User: What is the target?

Reply: It is an Actinomycetes protein containing the N-terminal domain of a PadR transcription regulator.

User: The binder is a nanobody, numbered sequentially along its chain.

Target: MADSQLRKGVLELIVLASLSRAPAYGGALLQRLENAGMAVSAGTLYPLLNRLKKAGHLAIHWEESPAGPPRKIYTITAAGRSYGERLAGEWRNLAAVVTSHLTALTTDRGDNNAGA

Starting binder: QVQLQESGGGLVQAGGSLRLSCAAAGRTSSLDDMGWFRQAPGKEREFVGTMDLDDGSTYYADSVKGRFIISRDNAKNTVYLQMNSLKPEDTAVYYCAAIEPGYDYSDPGTYWGQGTQVTVSS

Predicted starting complex, target first:
């Protein structure tokens, strides 16, 4: 329930942010997102990676792996960083608006039943 | 579903050349990369090279770089492996492999061919 429309709206930003910190292959990125509380499936993540690559926001390189076949490594491009910065700015503005309204959702809770 | 069929294997003398083909059938429009692996007797399957089917860029294992060349037909249904300056150490069963966008060869769902034998005699 908690990861419905809210999570979908920010997934692209989170992916760009994660790859800005370090390159990753798809499986490693799945694990990073799960560890950060943003678990997604390969069926959700991999099409997004492909769209970002086709838009020029990510680049791909192959790297040797000591334990198996080489990995397809995604790295953020300069264009991807600029796009991510614009998204982060939009997020900060939206988050400020949301935060200023959250007290309206909680301030009318009324009394706890303090009987006791 | 995608099916891959290799052909072109055989016996060749060291220093010689051989060209392998891999034909893809089925939902081939869903493929992102096609590549080659090989397996020598008693050893694990090892990566040889891969080609991006959109832009034609290639990546090779160090052991074959400069000797092996991956190419494709314009329909992108067939990839080739041109093997030059062959050595006895290149003797193996060669497998064609394919992956969908976003995947790499370590992910589940890699498509594999049946393999074709290449034997390099000294």
């Amino acid at each position: 329930m908690a990861d419905s429309q809210l999570r979908k709206g920010v997934l692209e930003l989170i992916v760009l942010a994660s790859l800005s910190r370090a390159p990753a292959y798809g499986g490693a990125l799945l694990q990073r997102l799960e560890n950060a509380g943003m678990a997604v499936s390969a069926g959700t993540l991999y099409p997004l990676l492909n769209r970002l690559k086709k838009a020029g926001h990510l680049a791909i390189h192959w790297e040797e792996s000591p334990a198996g076949p080489p990995r397809k490594i995604y790295t953020i491009t300069a264009a991807g960083r600029s796009y991510g910065e614009r998204l982060a700015g939009e997020w900060r503005n939206l988050a400020a608006v949301v935060t200023s309204h959250l007290t309206a959702l909680t301030t009318d809770r009324g009394d706890n039943n303090a009987g006791a | 579903q995608v099916q891959l069929q290799e052909s072109g294997g055989g016996l060749v003398q060291a220093g010689g050349s051989l060209r392998l083909s891999c034909a893809a059938a089925g939902r081939t429009s869903s493929l992102d990369d096609m590549g080659w692996f090989r397996q020598a007797p008693g050893k694990e399957r090892e990566f040889v090279g891969t080609m991006d089917l959109d832009d034609g860029s290639t990546y090779y294992a160090d052991s074959v770089k400069g000797r092996f060349i991956i190419s494709r037909d314009n329909a992108k249904n067939t990839v080739y492996l041109q093997m030059n300056s062959l050595k006895p150490e290149d003797t193996a069963v060669y497998y064609c492999a394919a992956i969908e966008p976003g995947y790499d060869y370590s992910d589940p769902g890699t498509y594999w061919g049946q393999g074709t034998q290449v034997t390099v005699s000294s």

Where is the site?

Reply: It spans the target's helical Y46, N50, K53 and K54, strand residues W62, R71, K72 and Y74, and loop residues E64, P69 and P70. All structures and outcomes here are computed, with no experiment to confirm them.

User: Does the D32T+I99T+G102P mutant outperform the starting design?

Reply: No, it is predicted to underperform. CDR1's D32 loses its salt bridge to target K72. In CDR3, T99 makes no steady contact, and P102 meets target A42 and Y46 while its neighbours lose their packing. No single edit can be blamed.

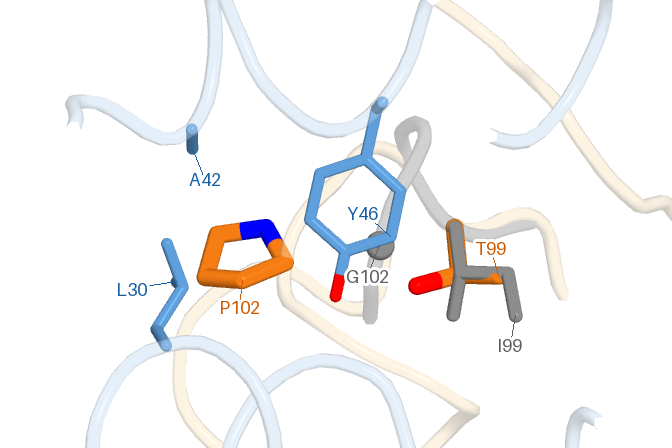
G102P and I99T near target L30, A42 and Y46, with the old binder overlaid on the new pose (old side chains gray, new orange, target blue). Throughout, dashed lines are the polar contacts of just the one model drawn; only those that persist from model to model count as bonds in the text.

User: Would E100P leave the nanobody binding any differently?

Reply: Yes, more strongly in the prediction, making this the current lead. Neither side chain steadily touches the target, so proline may act by shaping CDR3. Binder D107 gains packing on target Y46, while binder D104 leaves target R71.

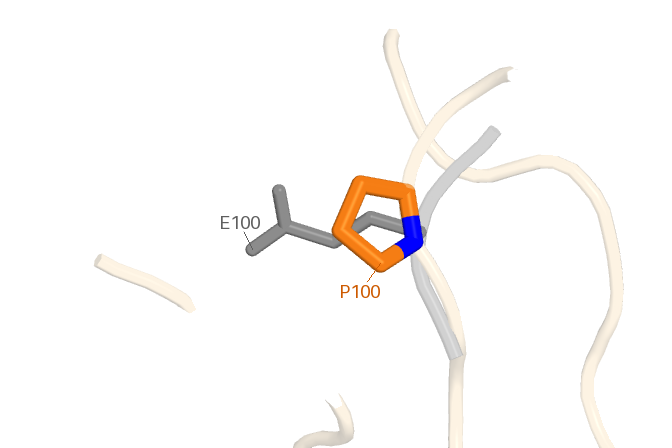
E100P, with no target residue near enough to draw.

User: What happens to binding with I99V+G102R+Y105L?

Reply: Predicted binding gets far weaker, with no reliable pose. In the current lead, I99 only grazes the target, G102's backbone hydrogen-bonds to target Y74, and Y105 rests on target W62 and P69. The three CDR3 edits' effects cannot be separated.

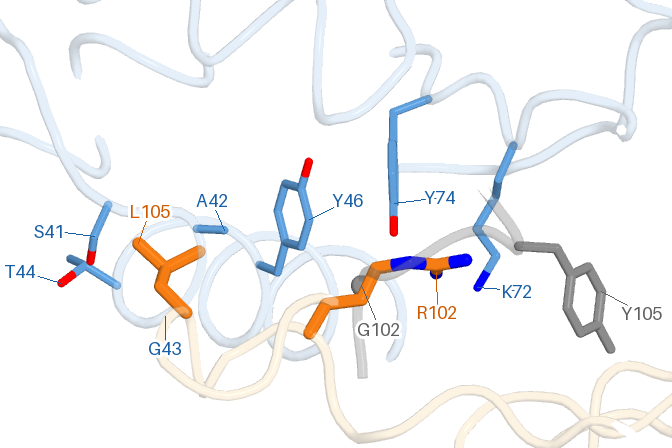
G102R and Y105L overlaid on the earlier pose, near target Y46, K72 and Y74.

User: Does D104F outperform the current lead?

Reply: No, it is predicted to underperform badly, and its placement is uncertain. CDR3's D104 packs against target W62 and K72 and hydrogen-bonds to K72's backbone. Phenylalanine's ring cannot make that bond and may be too bulky.

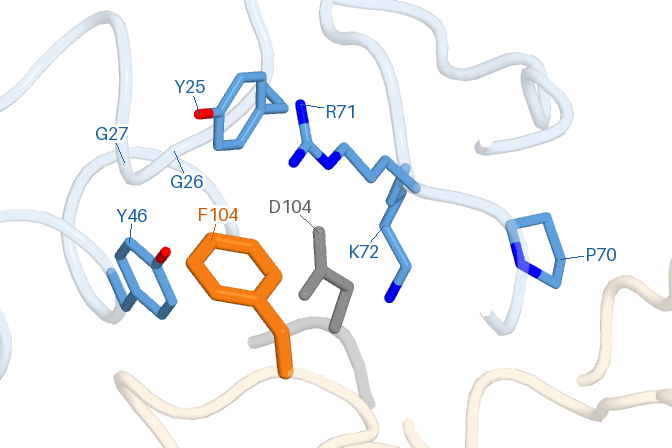
D104F near target Y25, R71 and K72.

User: Would G102D change binding?

Reply: Yes, it is modelled as far weaker. Aspartate still hydrogen-bonds to target Y74 and adds packing on Y46, but binder D104 loses its hold on target K72. A side chain here may displace the loop.

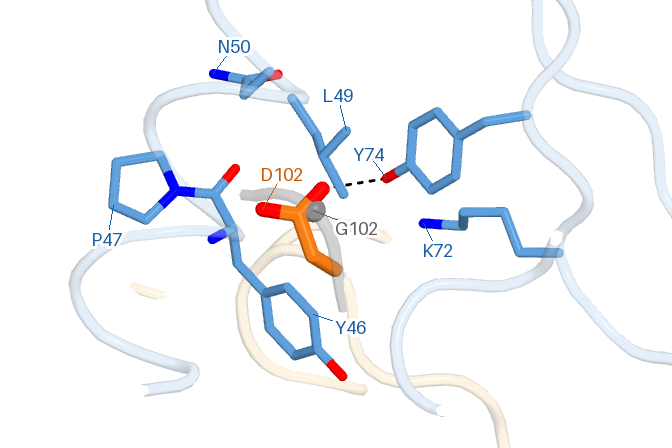
G102D near target Y46, K72 and Y74.

User: What happens with G102K?

Reply: Predicted binding drops sharply, and no dependable pose emerges. Glycine's bond to target Y74 may need a close approach that leaves no room for lysine. With both charges faring badly, size or backbone shape is the likelier cause.

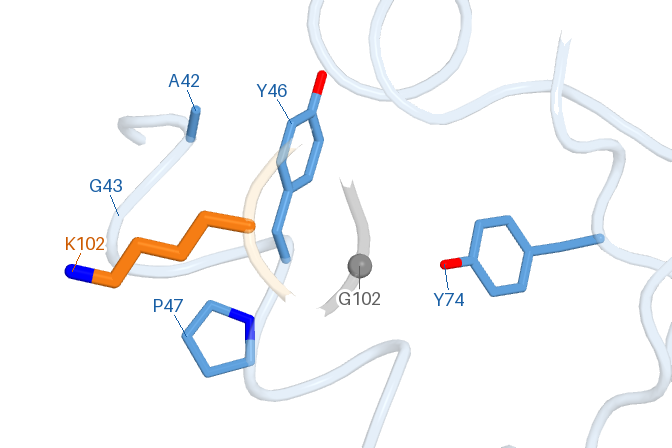
G102K overlaid on the earlier pose, near target Y46, P47 and Y74.

User: Does D104N outperform the current lead?

Reply: Yes, it is predicted to, and it takes over. Asparagine keeps the hydrogen bond to target K72's backbone while its packing moves from W62 and K72 to R71. Binder Y59 also gains a hydrogen bond to target E64. A small polar group seems to suit this spot, with no charge needed.

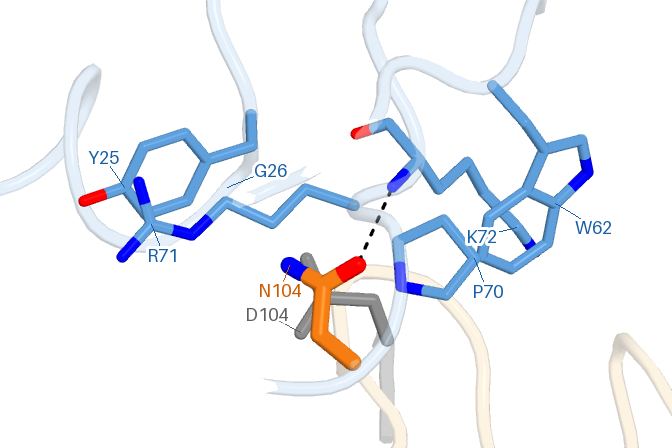
D104N near target W62, R71 and K72.

User: Would T50V make any difference to binding?

Reply: Yes, binding is predicted to be much weaker. Both side chains at this CDR2 position pack on target W62, but valine lacks the hydroxyl. Despite new salt bridges elsewhere, binder Y59 and N104 lose their hydrogen bonds to the target, so threonine may help position them.

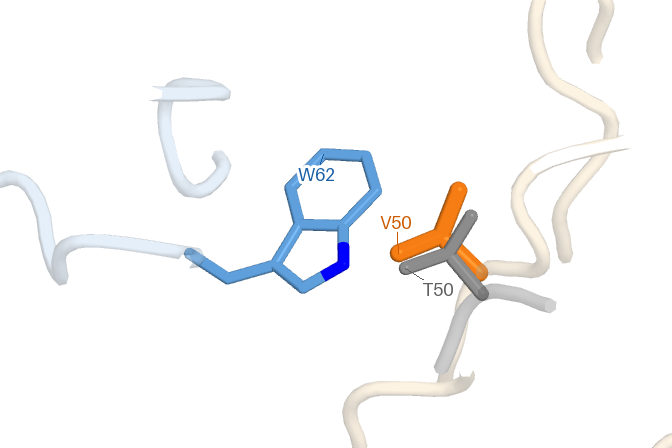
T50V beside target W62.

User: What happens if we go with P101I?

Reply: Predicted binding gets weaker. Isoleucine keeps proline's contact with target N50 and adds Y46, but neighbouring G102 loses its bond to target Y74. Proline's rigid ring probably holds this part of CDR3 in place.

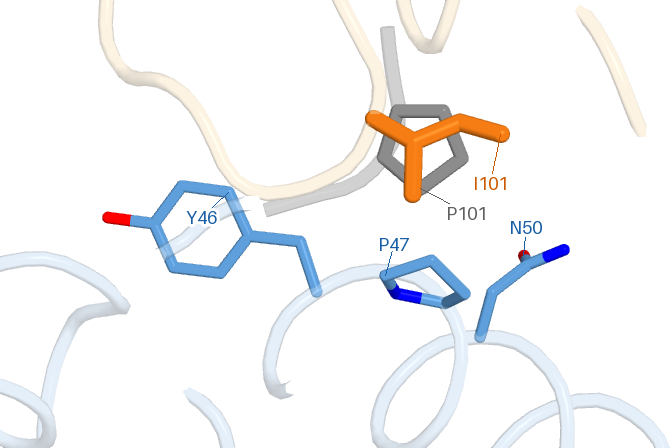
P101I near target Y46, P47 and N50.

User: Does D32G outperform the current lead?

Reply: No, it underperforms in the prediction. D32 forms salt bridges with target K53 and K72, and glycine makes neither. Binder D54 and D55 pick up lysine partners, apparently without compensating, and G102's bond to target Y74 goes too.

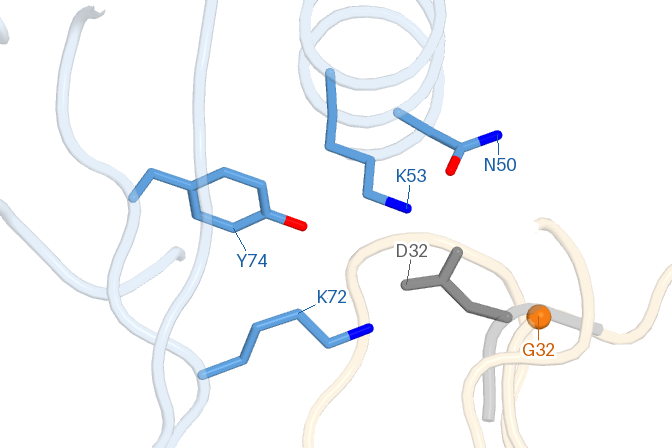
D32G near target K53, K72 and Y74.

User: Would G102S alter binding?

Reply: Yes, it is expected to be far weaker. Serine hydrogen-bonds to target Y74 and packs on both Y46 and Y74, so the contacts don't explain the drop. The loop may need a backbone shape that only glycine adopts easily.

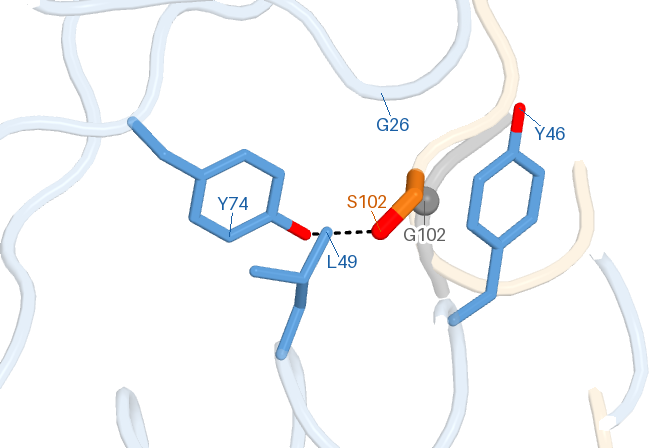
G102S near target Y46, L49 and Y74.

User: What happens with D55Y+P100E+S106A?

Reply: Predicted binding improves, and this mutant becomes the current lead. In CDR2, D55 has no steady partner, whereas tyrosine lies against target K53 and hydrogen-bonds to its backbone. Binder D54 also gains a salt bridge to target K54. Position 100 returns to glutamate, still without steady contact, and A106 packs on target P69 as serine does. No edit can be credited alone.

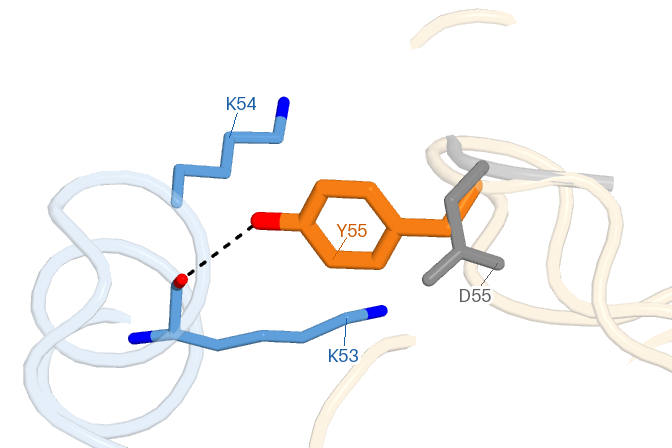
D55Y near target K53 and K54.

User: Does Y55N outperform the current lead?

Reply: No, they are predicted to perform alike, so tyrosine stays. Asparagine gives up both contacts with target K53, which suggests they contribute little. The preceding gain may instead come from removing the aspartate or from the other two edits.

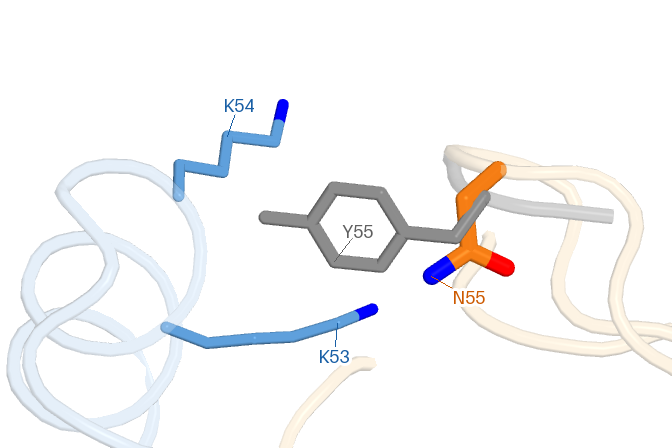
Y55N near target K53 and K54.

User: Would P101E leave binding any different?

Reply: Yes, far weaker in the prediction. Glutamate touches target N50 just as proline does, so contacts offer no explanation. As with isoleucine, losing the ring may loosen CDR3, and the charge may add a cost.

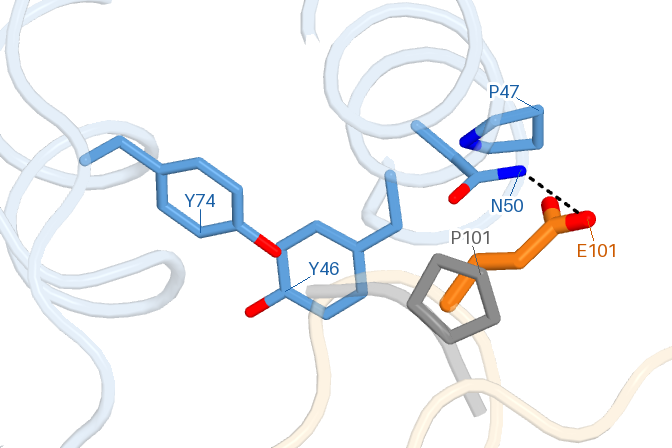
P101E near target Y46, N50 and Y74.

User: What happens with Y59M?

Reply: Predicted binding falls steeply. Methionine keeps this CDR2 position against target W62 and P70, but only touches E64, where tyrosine makes a hydrogen bond. Binder D62 also ends up near E64, pairing like charges. Tyrosine's ring and hydroxyl may both matter.

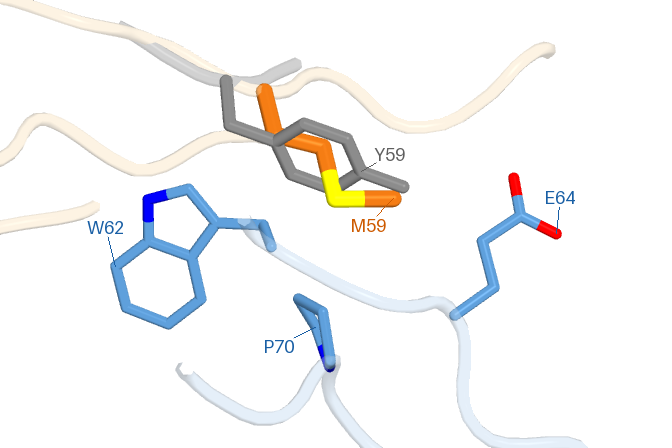
Y59M near target W62, E64 and P70.

User: Does D52N outperform the current lead?

Reply: No, their predicted binding is about equal, so aspartate stays. This CDR2 position trades a salt bridge with target K53 for packing on target I60. Binder D32 and D54 also pair with K53, which may make this bridge dispensable.

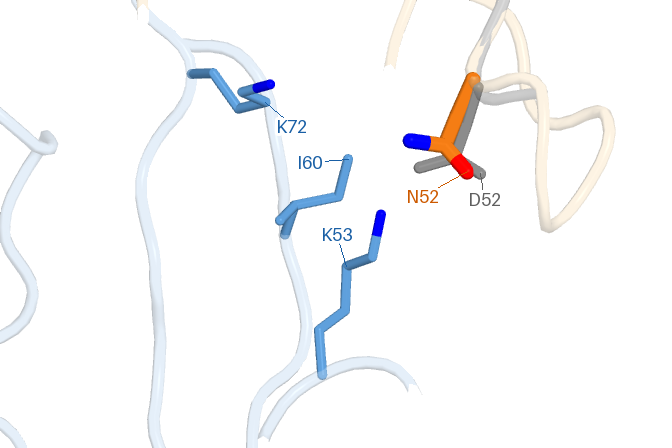
D52N near target K53, I60 and K72.

User: Which design comes out best overall?

Reply: The one carrying D55Y+D104N+S106A, with position 100 back at its original glutamate. It is predicted to bind far better than the starting design, with a confidently modelled interface.

Final binder: QVQLQESGGGLVQAGGSLRLSCAAAGRTSSLDDMGWFRQAPGKEREFVGTMDLDYGSTYYADSVKGRFIISRDNAKNTVYLQMNSLKPEDTAVYYCAAIEPGYNYADPGTYWGQGTQVTVSS

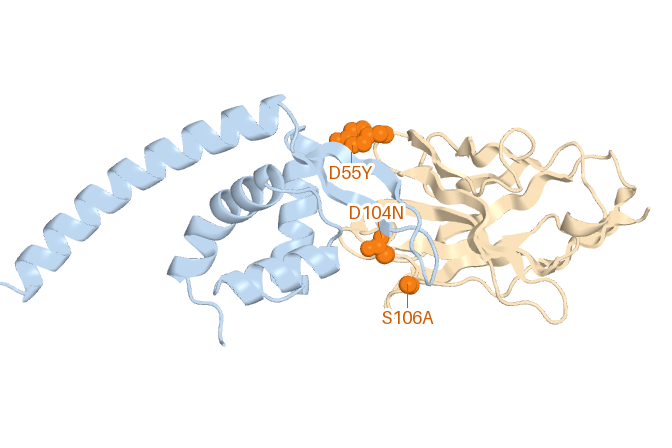
The whole final complex, with the target pale blue, the binder pale orange and side chains that differ from the start as orange spheres.

User: What does this target want from a binder?

Reply: The predictions favor a CDR3 with proline at 101 against target N50, glycine at 102 bonding to target Y74, and a small polar residue at 104, preferably asparagine, reaching target K72's backbone. In CDR2, they favor threonine at 50 on target W62 and tyrosine at 59 spanning target W62, E64 and P70.

Acidic residues complement the target's lysines, with binder D32 mattering more than D52, while position 55 accepts tyrosine or asparagine. Binder F37, F47, Y103, Y105 and A106 add packing on target Y46, W62, P69 and P70, though none is tested alone.

The predictions argue against any side chain at 102, a bulky ring at 104, replacing P101 or D32, and losing the hydroxyl-bearing residues at 50 and 59. Extra contacts do not appear to make up for disturbing these positions.